Engineer: A glutamate on a loop, next to a patch of hydrophobic side chains, marks this site on the target, a MIP18 family-like domain-containing protein from Acidimicrobiales.

The target sequence is: MSAPITGGETFSLASESAVVNATWSALSTVYDPELCLDVVSLGLVYDVRGNDTEVHVELTLTTPGCPASESLPAMARAAISEALGNKVAVDVRVVWDPPWSPAMMTETAARSLGFRGR

The starting minibinder is: SLREMIEGVFRNLRKHIALNPDEDEGENKAEIMERIDRIEKALEDAIDSGNLDEARRILREAIEKASSSGRFSRVLRVFLMFFLEQVEAQ

The predicted pose of the binder on its target:
Amino acid sequence: MSAPITGGETFSLASESAVVNATWSALSTVYDPELCLDVVSLGLVYDVRGNDTEVHVELTLTTPGCPASESLPAMARAAISEALGNKVAVDVRVVWDPPWSPAMMTETAARSLGFRGR
Amino acid sequence: SLREMIEGVFRNLRKHIALNPDEDEGENKAEIMERIDRIEKALEDAIDSGNLDEARRILREAIEKASSSGRFSRVLRVFLMFFLEQVEAQ
Repeated sequence: MSAPITGGETFSLASESAVVNATWSALSTVYDPELCLDVVSLGLVYDVRGNDTEVHVELTLTTPGCPASESLPAMARAAISEALGNKVAVDVRVVWDPPWSPAMMTETAARSLGFRGR
Repeated sequence: SLREMIEGVFRNLRKHIALNPDEDEGENKAEIMERIDRIEKALEDAIDSGNLDEARRILREAIEKASSSGRFSRVLRVFLMFFLEQVEAQ
């Protein structure tokens, strides 16, 4: 009878997963201008949480105090807004704990920089 | 091996820097390439002699010196941090 009942729980779970997945996908298009690799592959994205009305991202940088501290969050916000539309409030914060290290990169990113030969 | 890793990573580091714009915060490619050459030579010498403590010292000093410099030095810093992790894992 009511489509909302069958979609309510599924919609809520699927909506949160879909929003978080779309956010991760959007962040994969955001490049660190110094290393020229995306922020997801570099391990710069520490947390993504959200639902169909808001998204919260914790992002770090490879070097404290670098000029990218202002531009990279703006690029991430723009990419996420483009992917999710105007109805989702997007908050991107720069965090410094834990300090980033090369060990946080994906294997593919590490190979791209020549860090892994095996 | 660490020796093979040094050669590969420094080749990629040089390629990465060569492909980026020249103008960056008072650094130029010739200066950073000369610094990279000196660091690689020192690391190769330390590794070839089996002196991993010296390799670690070289890396820590170079990382510290690169922390307050321009964009090319910040990229170099990341590559050196990776090497230090590999040497410390030995």

How do the two fit together?

Analyst: All structures and binding effects here are computed, and none has been tested by experiment. The glutamate is target E34, and the hydrophobic side chains are target L35, W100, P102, L113 and F115. Binder helix 4 lies across them, with R71, R74 and V75 around E34 and with V78, F79, M81 and F82 on the nonpolar surface. Helix 1 adds V9, N12 and H16. Each trial is compared with the reference, the best design so far, which at first is the starting sequence.

Engineer: What does R74L do in binder helix 4?

Analyst: Computed binding goes down. R74 forms a salt bridge with target E34 and lies against T63, C66 and P67. Leucine still touches T63 and C66, but it is shorter and uncharged, so the lost pairing with E34 is the likely cost.

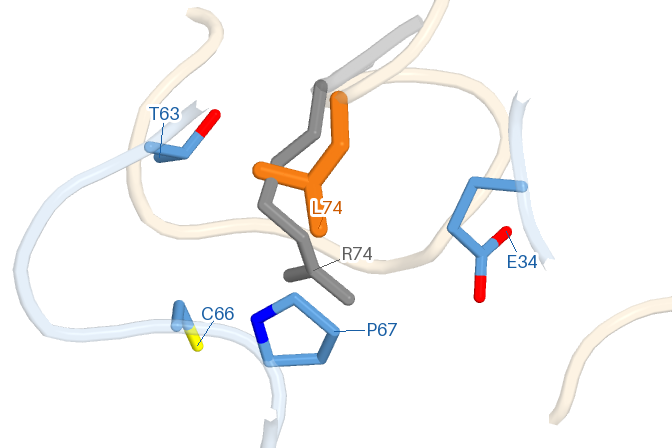
R74L beside target E34, T63, C66 and P67, with the old side chain in gray, the new one in orange and target residues in blue. In every panel, a dashed line is a polar contact in that particular model; the description keeps to bonds found in a majority of the models.

Engineer: And H16R, in helix 1?

Analyst: Computed binding holds about level, and the reference keeps H16. The histidine hydrogen-bonds to the backbone of target E34 and rests on L35. Arginine bonds to the L35 backbone and rests on L113, which may be an even trade. Binder E25 also comes close to the like-charged target E34.

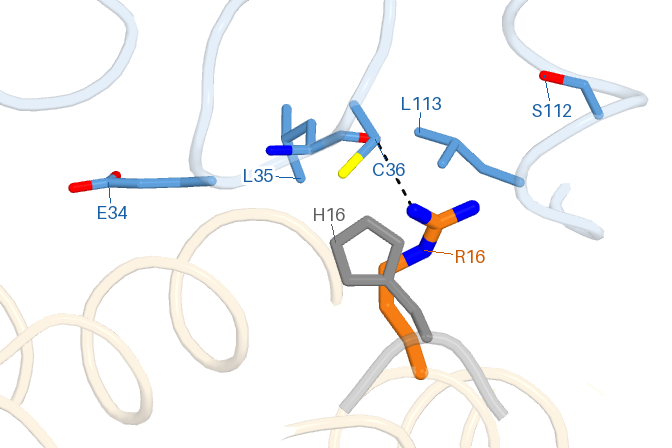
H16R with target E34, L35, C36, S112 and L113.

Engineer: How does F79L in helix 4 fare?

Analyst: It sends computed binding far down. The F79 ring sits against target L113 and F115, whereas the leucine variant cannot be placed reliably on the target. Leucine is hydrophobic too, so the size or flat shape of the ring probably matters.

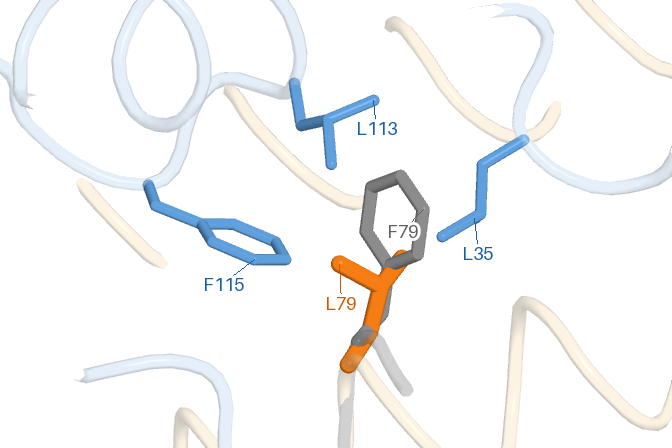
F79L overlaid on the reference pose, with target L35, L113 and F115.

Engineer: What about N20L/F83I, one in a loop and one in helix 4?

Analyst: Computed binding goes up, and both substitutions enter the reference. The contacts do not explain why. N20 grazes target P33 and C36, L20 grazes E34 and C36, and neither residue at binder position 83 has a lasting contact with the target. Binder E85 even loses its hydrogen bond to the backbone of target A103. Because the substitutions come together, neither can take the credit.

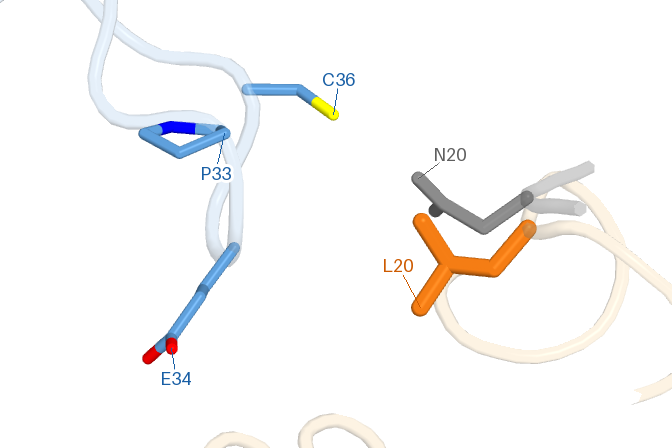
N20L with target P33, E34 and C36.

Engineer: What happens with E85Y, near the end of helix 4?

Analyst: Computed binding drops. E85 lies against target P102, while tyrosine touches A103 instead. A rigid ring may fit the start of this target helix less well than a flexible chain does.

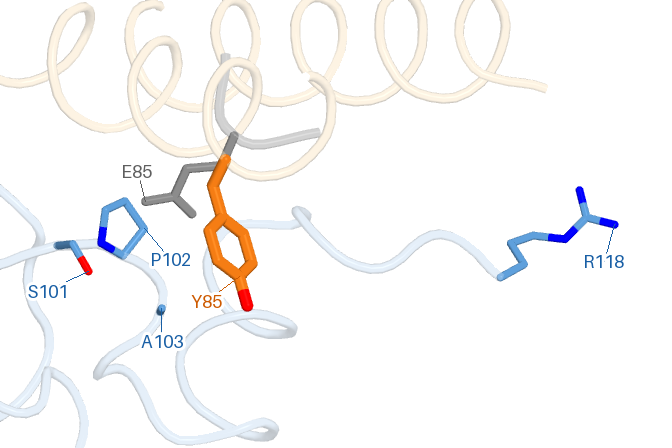
E85Y with target S101, P102, A103 and R118.

Engineer: And V75F/E85D, both in helix 4?

Analyst: The pair takes computed binding steeply down. In the reference, V75 nestles against target E34 and L35, and E85 meets P102, but the variant has no dependable placement. Phenylalanine could crowd the target loop, or the shorter aspartate could fall short of P102. This trial cannot separate the two effects.

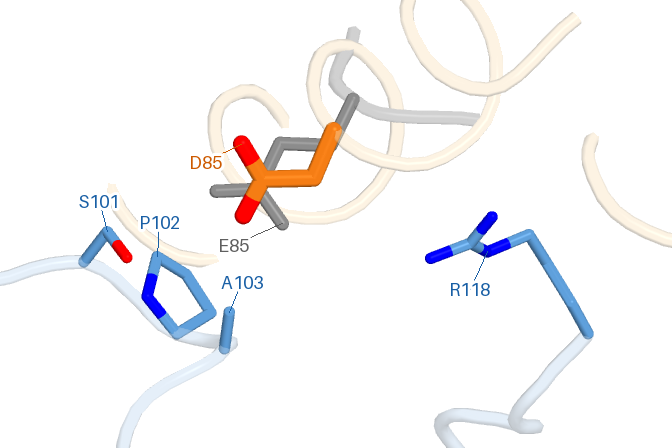
E85D with target S101, P102, A103 and R118.

Engineer: What does V75F/F79L give?

Analyst: Again computed binding falls a long way. The substitutions replace the side chains that meet target E34, L35, L113 and F115, and the complex is too uncertain to show new contacts. F79L causes a large drop by itself, so this says little about V75F.

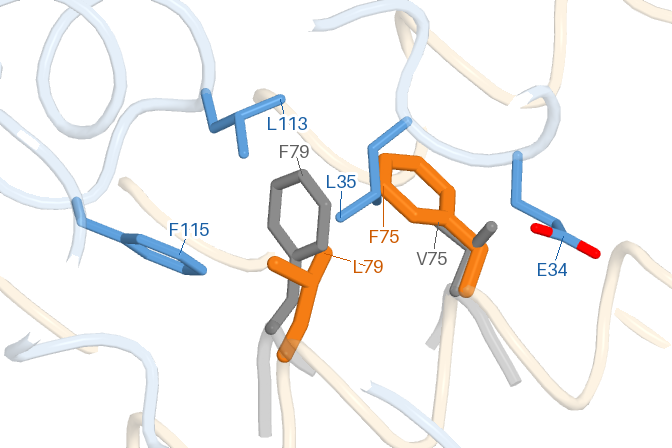
V75F/F79L with target E34, L35, L113 and F115.

Engineer: How about F82E in the same helix?

Analyst: Computed binding goes down sharply. F82 lies against target P102 and F115. Glutamate keeps no stable contact, and the binder settles in a different orientation. Burying a charge against these nonpolar rings would mean shedding water with little in return, which plausibly explains the shift.

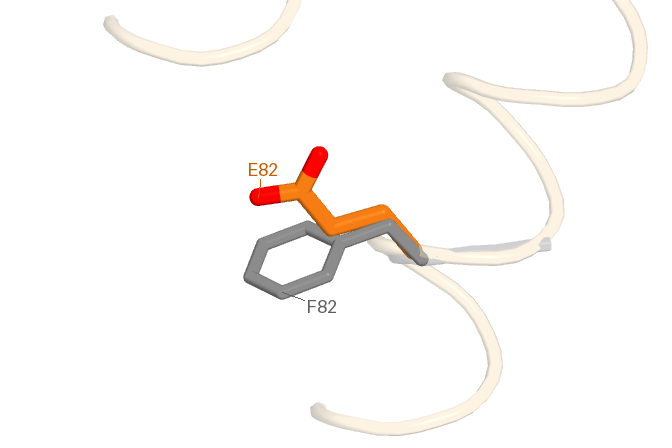
F82E, with the reference binder overlaid on the variant's pose.

Engineer: And F82Y at that position?

Analyst: Computed binding rises, so Y82 joins L20 and I83 in the reference. Tyrosine keeps the ring contacts with target P102 and F115 and adds a hydrogen bond to the backbone of R116. The position seems to suit an aromatic ring with a polar tip that can reach the neighboring main chain.

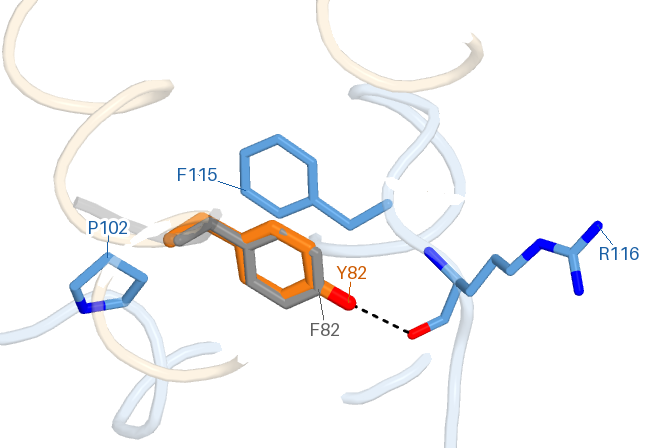
F82Y with target P102, F115 and R116.

Engineer: What does E85M do on that background?

Analyst: It leaves computed binding essentially unchanged, and E85 stays. In this reference, the glutamate touches target P102 and once more hydrogen-bonds to the A103 backbone. Methionine lies against both residues without that bond. Together with E85Y, this suggests that a long, flexible chain counts for more here than the charge.

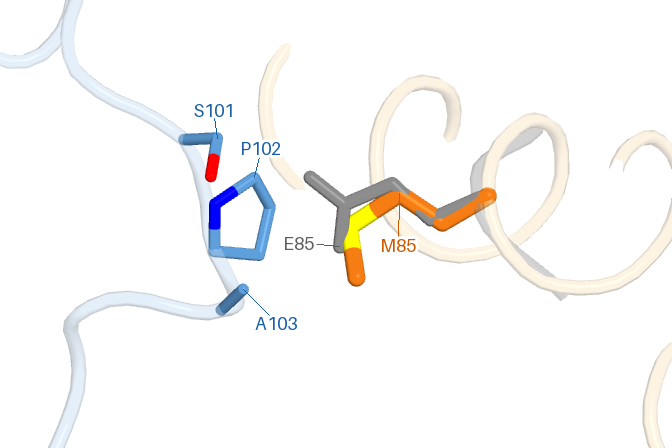
E85M with target S101, P102 and A103.

Engineer: And M81W, one turn back along the helix?

Analyst: There is a large fall in computed binding. M81 touches target P102, while tryptophan spreads over W100, S101 and P102, so the contacts alone do not account for the result. The bulky, rigid indole may fit awkwardly where methionine can bend.

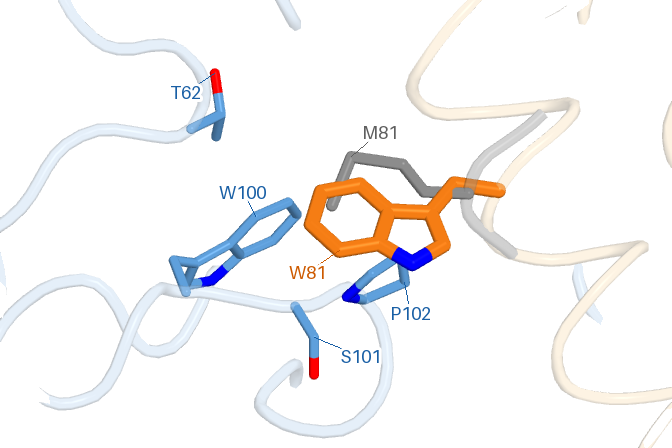
M81W with target T62, W100, S101 and P102.

Engineer: Back in helix 1, how does H16Q compare?

Analyst: Computed binding goes down. Glutamine loses the histidine's hydrogen bond to the backbone of target E34 and only brushes L35 and L113. It can donate hydrogen bonds in principle, but apparently lacks the geometry to do so here.

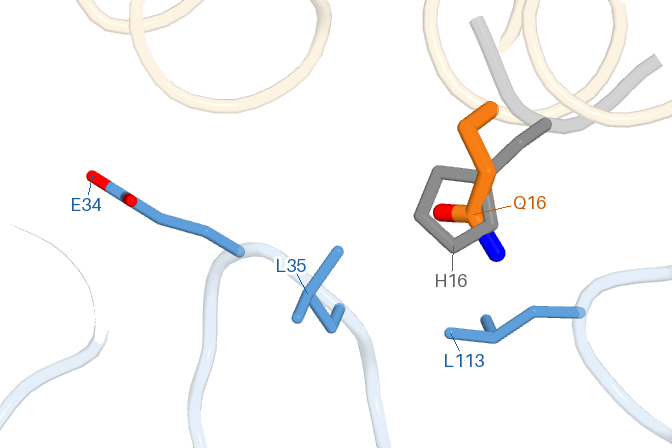
H16Q with target E34, L35 and L113.

Engineer: What about H16W?

Analyst: That brings computed binding down a great deal. Tryptophan lies against target E34 and L35 without the backbone hydrogen bond, and binder R71 and V75 both lose their packing against E34. Its bulk may disturb how that loop meets helix 4. Of the replacements at position 16, only arginine bonds to the target backbone, and only arginine holds level.

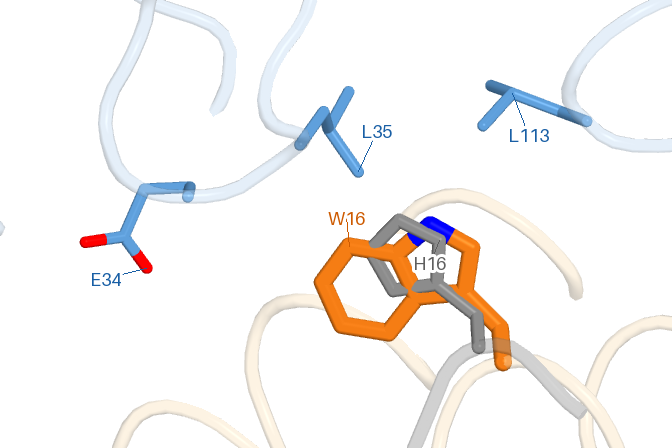
H16W with target E34, L35 and L113.

Engineer: What is the result of F79I in helix 4?

Analyst: Computed binding drops steeply. As with leucine, no trustworthy arrangement emerges once the ring against target L113 and F115 is gone. A branched aliphatic side chain seems unable to cover the same surface.

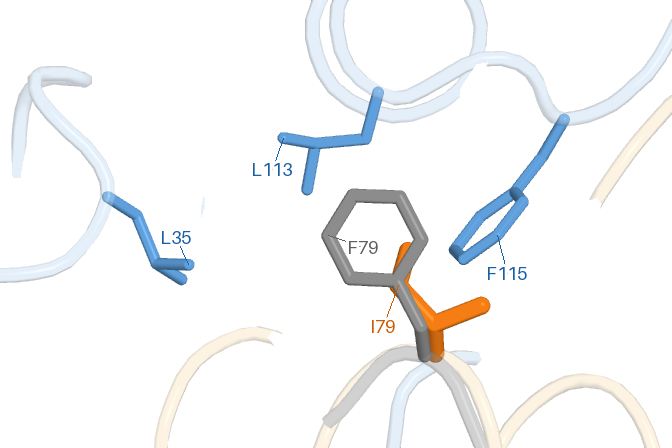
F79I with target L35, L113 and F115.

Engineer: And S67R, in helix 3?

Analyst: Computed binding goes up, and R67 is carried into the reference. Serine only skims target T63 and P64, whereas arginine hydrogen-bonds to the P64 backbone, so its longer reach is a likely reason. Elsewhere, binder L20 settles against target E34, binder E25 no longer sits close to that like charge, and binder R71 loses its bond to the backbone of target P33. The gain may reflect these shifts as well.

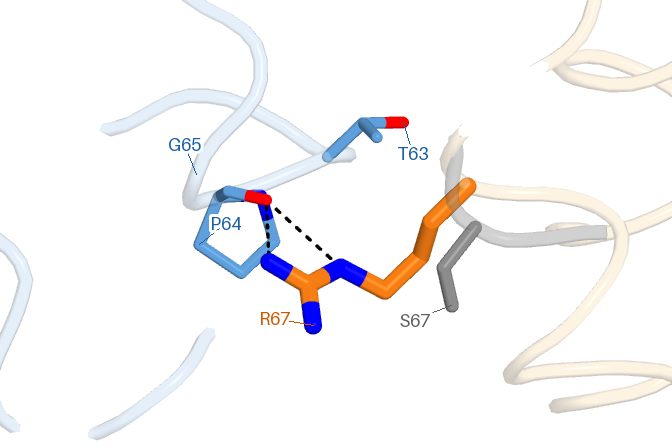
S67R with target T63, P64 and G65.

Engineer: How does F79Y turn out?

Analyst: Computed binding goes far down. Tyrosine keeps the contact with target F115 but loses L113. Binder L20 also comes off target E34, although binder V9 now touches F115 and R71 regains its bond to the target's P33 backbone. Unlike the hydroxyl introduced at position 82, this one shows no hydrogen bond to the target, and it may push the ring out of a snug nonpolar spot.

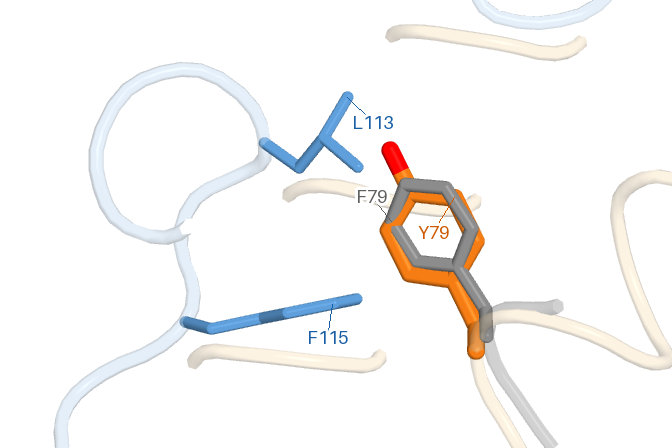
F79Y with target L113 and F115.

Engineer: What does L20R do in the binder loop?

Analyst: It lowers computed binding. L20 rests against target E34, while arginine makes only glancing contact with P33, E34 and C36. No salt bridge appears despite the opposite charges, so the substitution seems to give up packing for little return.

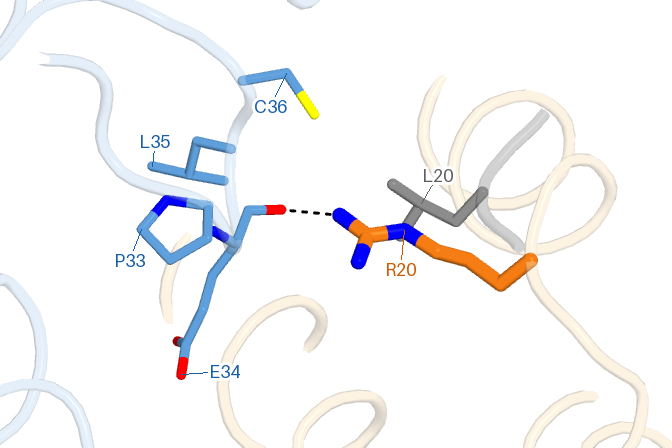
L20R with target P33, E34, L35 and C36.

Engineer: And L20D/V78Y, in that loop and helix 4?

Analyst: Computed binding goes down by a wide margin. The reference has L20 against target E34 and V78 against L35 and W100, and the variant cannot be positioned with any certainty. Aspartate might repel E34, and tyrosine might overfill the valine's space, but neither substitution is seen alone.

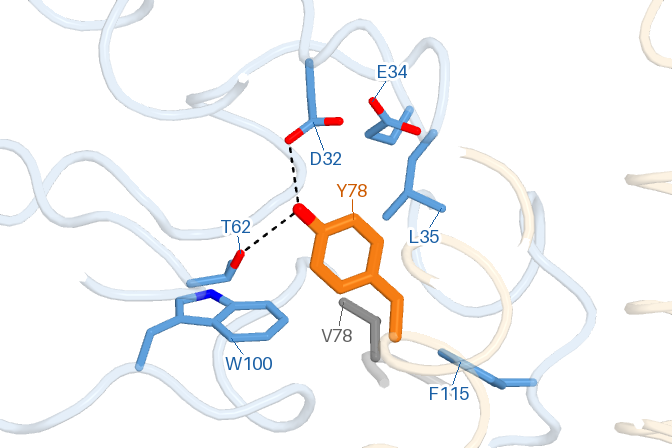
V78Y with target D32, E34, L35, T62, W100 and F115.

Engineer: What happens with F79E?

Analyst: Computed binding falls sharply. The ring contacts with target L113 and F115 disappear, glutamate finds no consistent partner, and the binder sits differently. A charged group is probably a poor match for this hydrophobic surface.

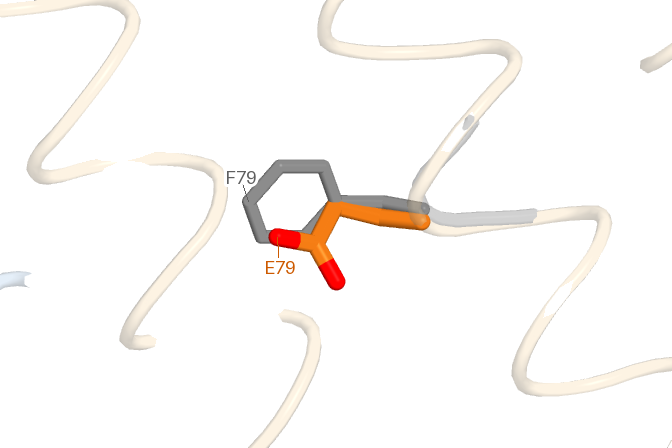
F79E, with the reference binder overlaid on the variant's pose.

Engineer: Which design ranks highest overall?

Analyst: The one carrying N20L/S67R/F82Y/F83I. Its computed binding is far above that of the start, and its interface is predicted with confidence.

Its sequence is: SLREMIEGVFRNLRKHIALLPDEDEGENKAEIMERIDRIEKALEDAIDSGNLDEARRILREAIEKARSSGRFSRVLRVFLMYILEQVEAQ

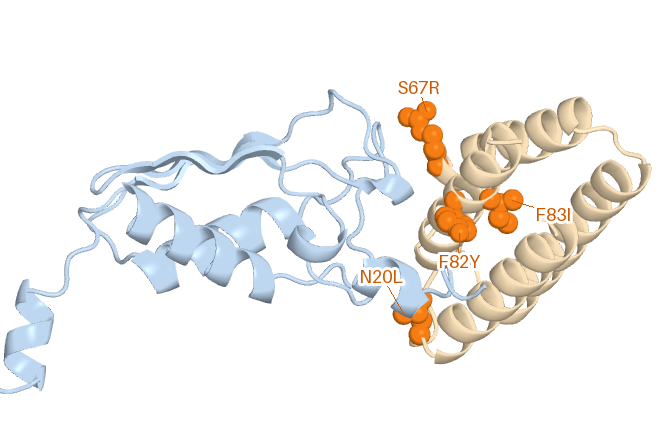
The whole final complex, with the target in pale blue, the binder in pale orange and the side chains of N20L/S67R/F82Y/F83I as orange spheres.

Engineer: What does this target want from a binder?

Analyst: The predictions favor a closely fitted hydrophobic face on helix 4. Its most demanding position is F79, against target L113 and F115, where leucine, isoleucine, tyrosine and glutamate all cost heavily. Position 82 favors an aromatic ring against target P102 and F115, preferably tyrosine, though its hydrogen bond to R116 is not seen in the final model. Flexible M81 suits target W100 and P102. Small V75 and V78 fit beside target L35, but the evidence against enlarging them comes only from paired substitutions.

Around that face, the predictions favor R74 for its salt bridge to target E34, along with donors that reach the target backbone: H16 to E34, R67 to P64 and R77 to T62, although no trial varies R77. Leucine does better than arginine at binder position 20, and position 85 accepts glutamate or methionine. The changes to avoid are negative charge at 79 or 82, tryptophan at 16 or 81, tyrosine at 85, and any that give up the backbone bond at 16 or the salt bridge at 74.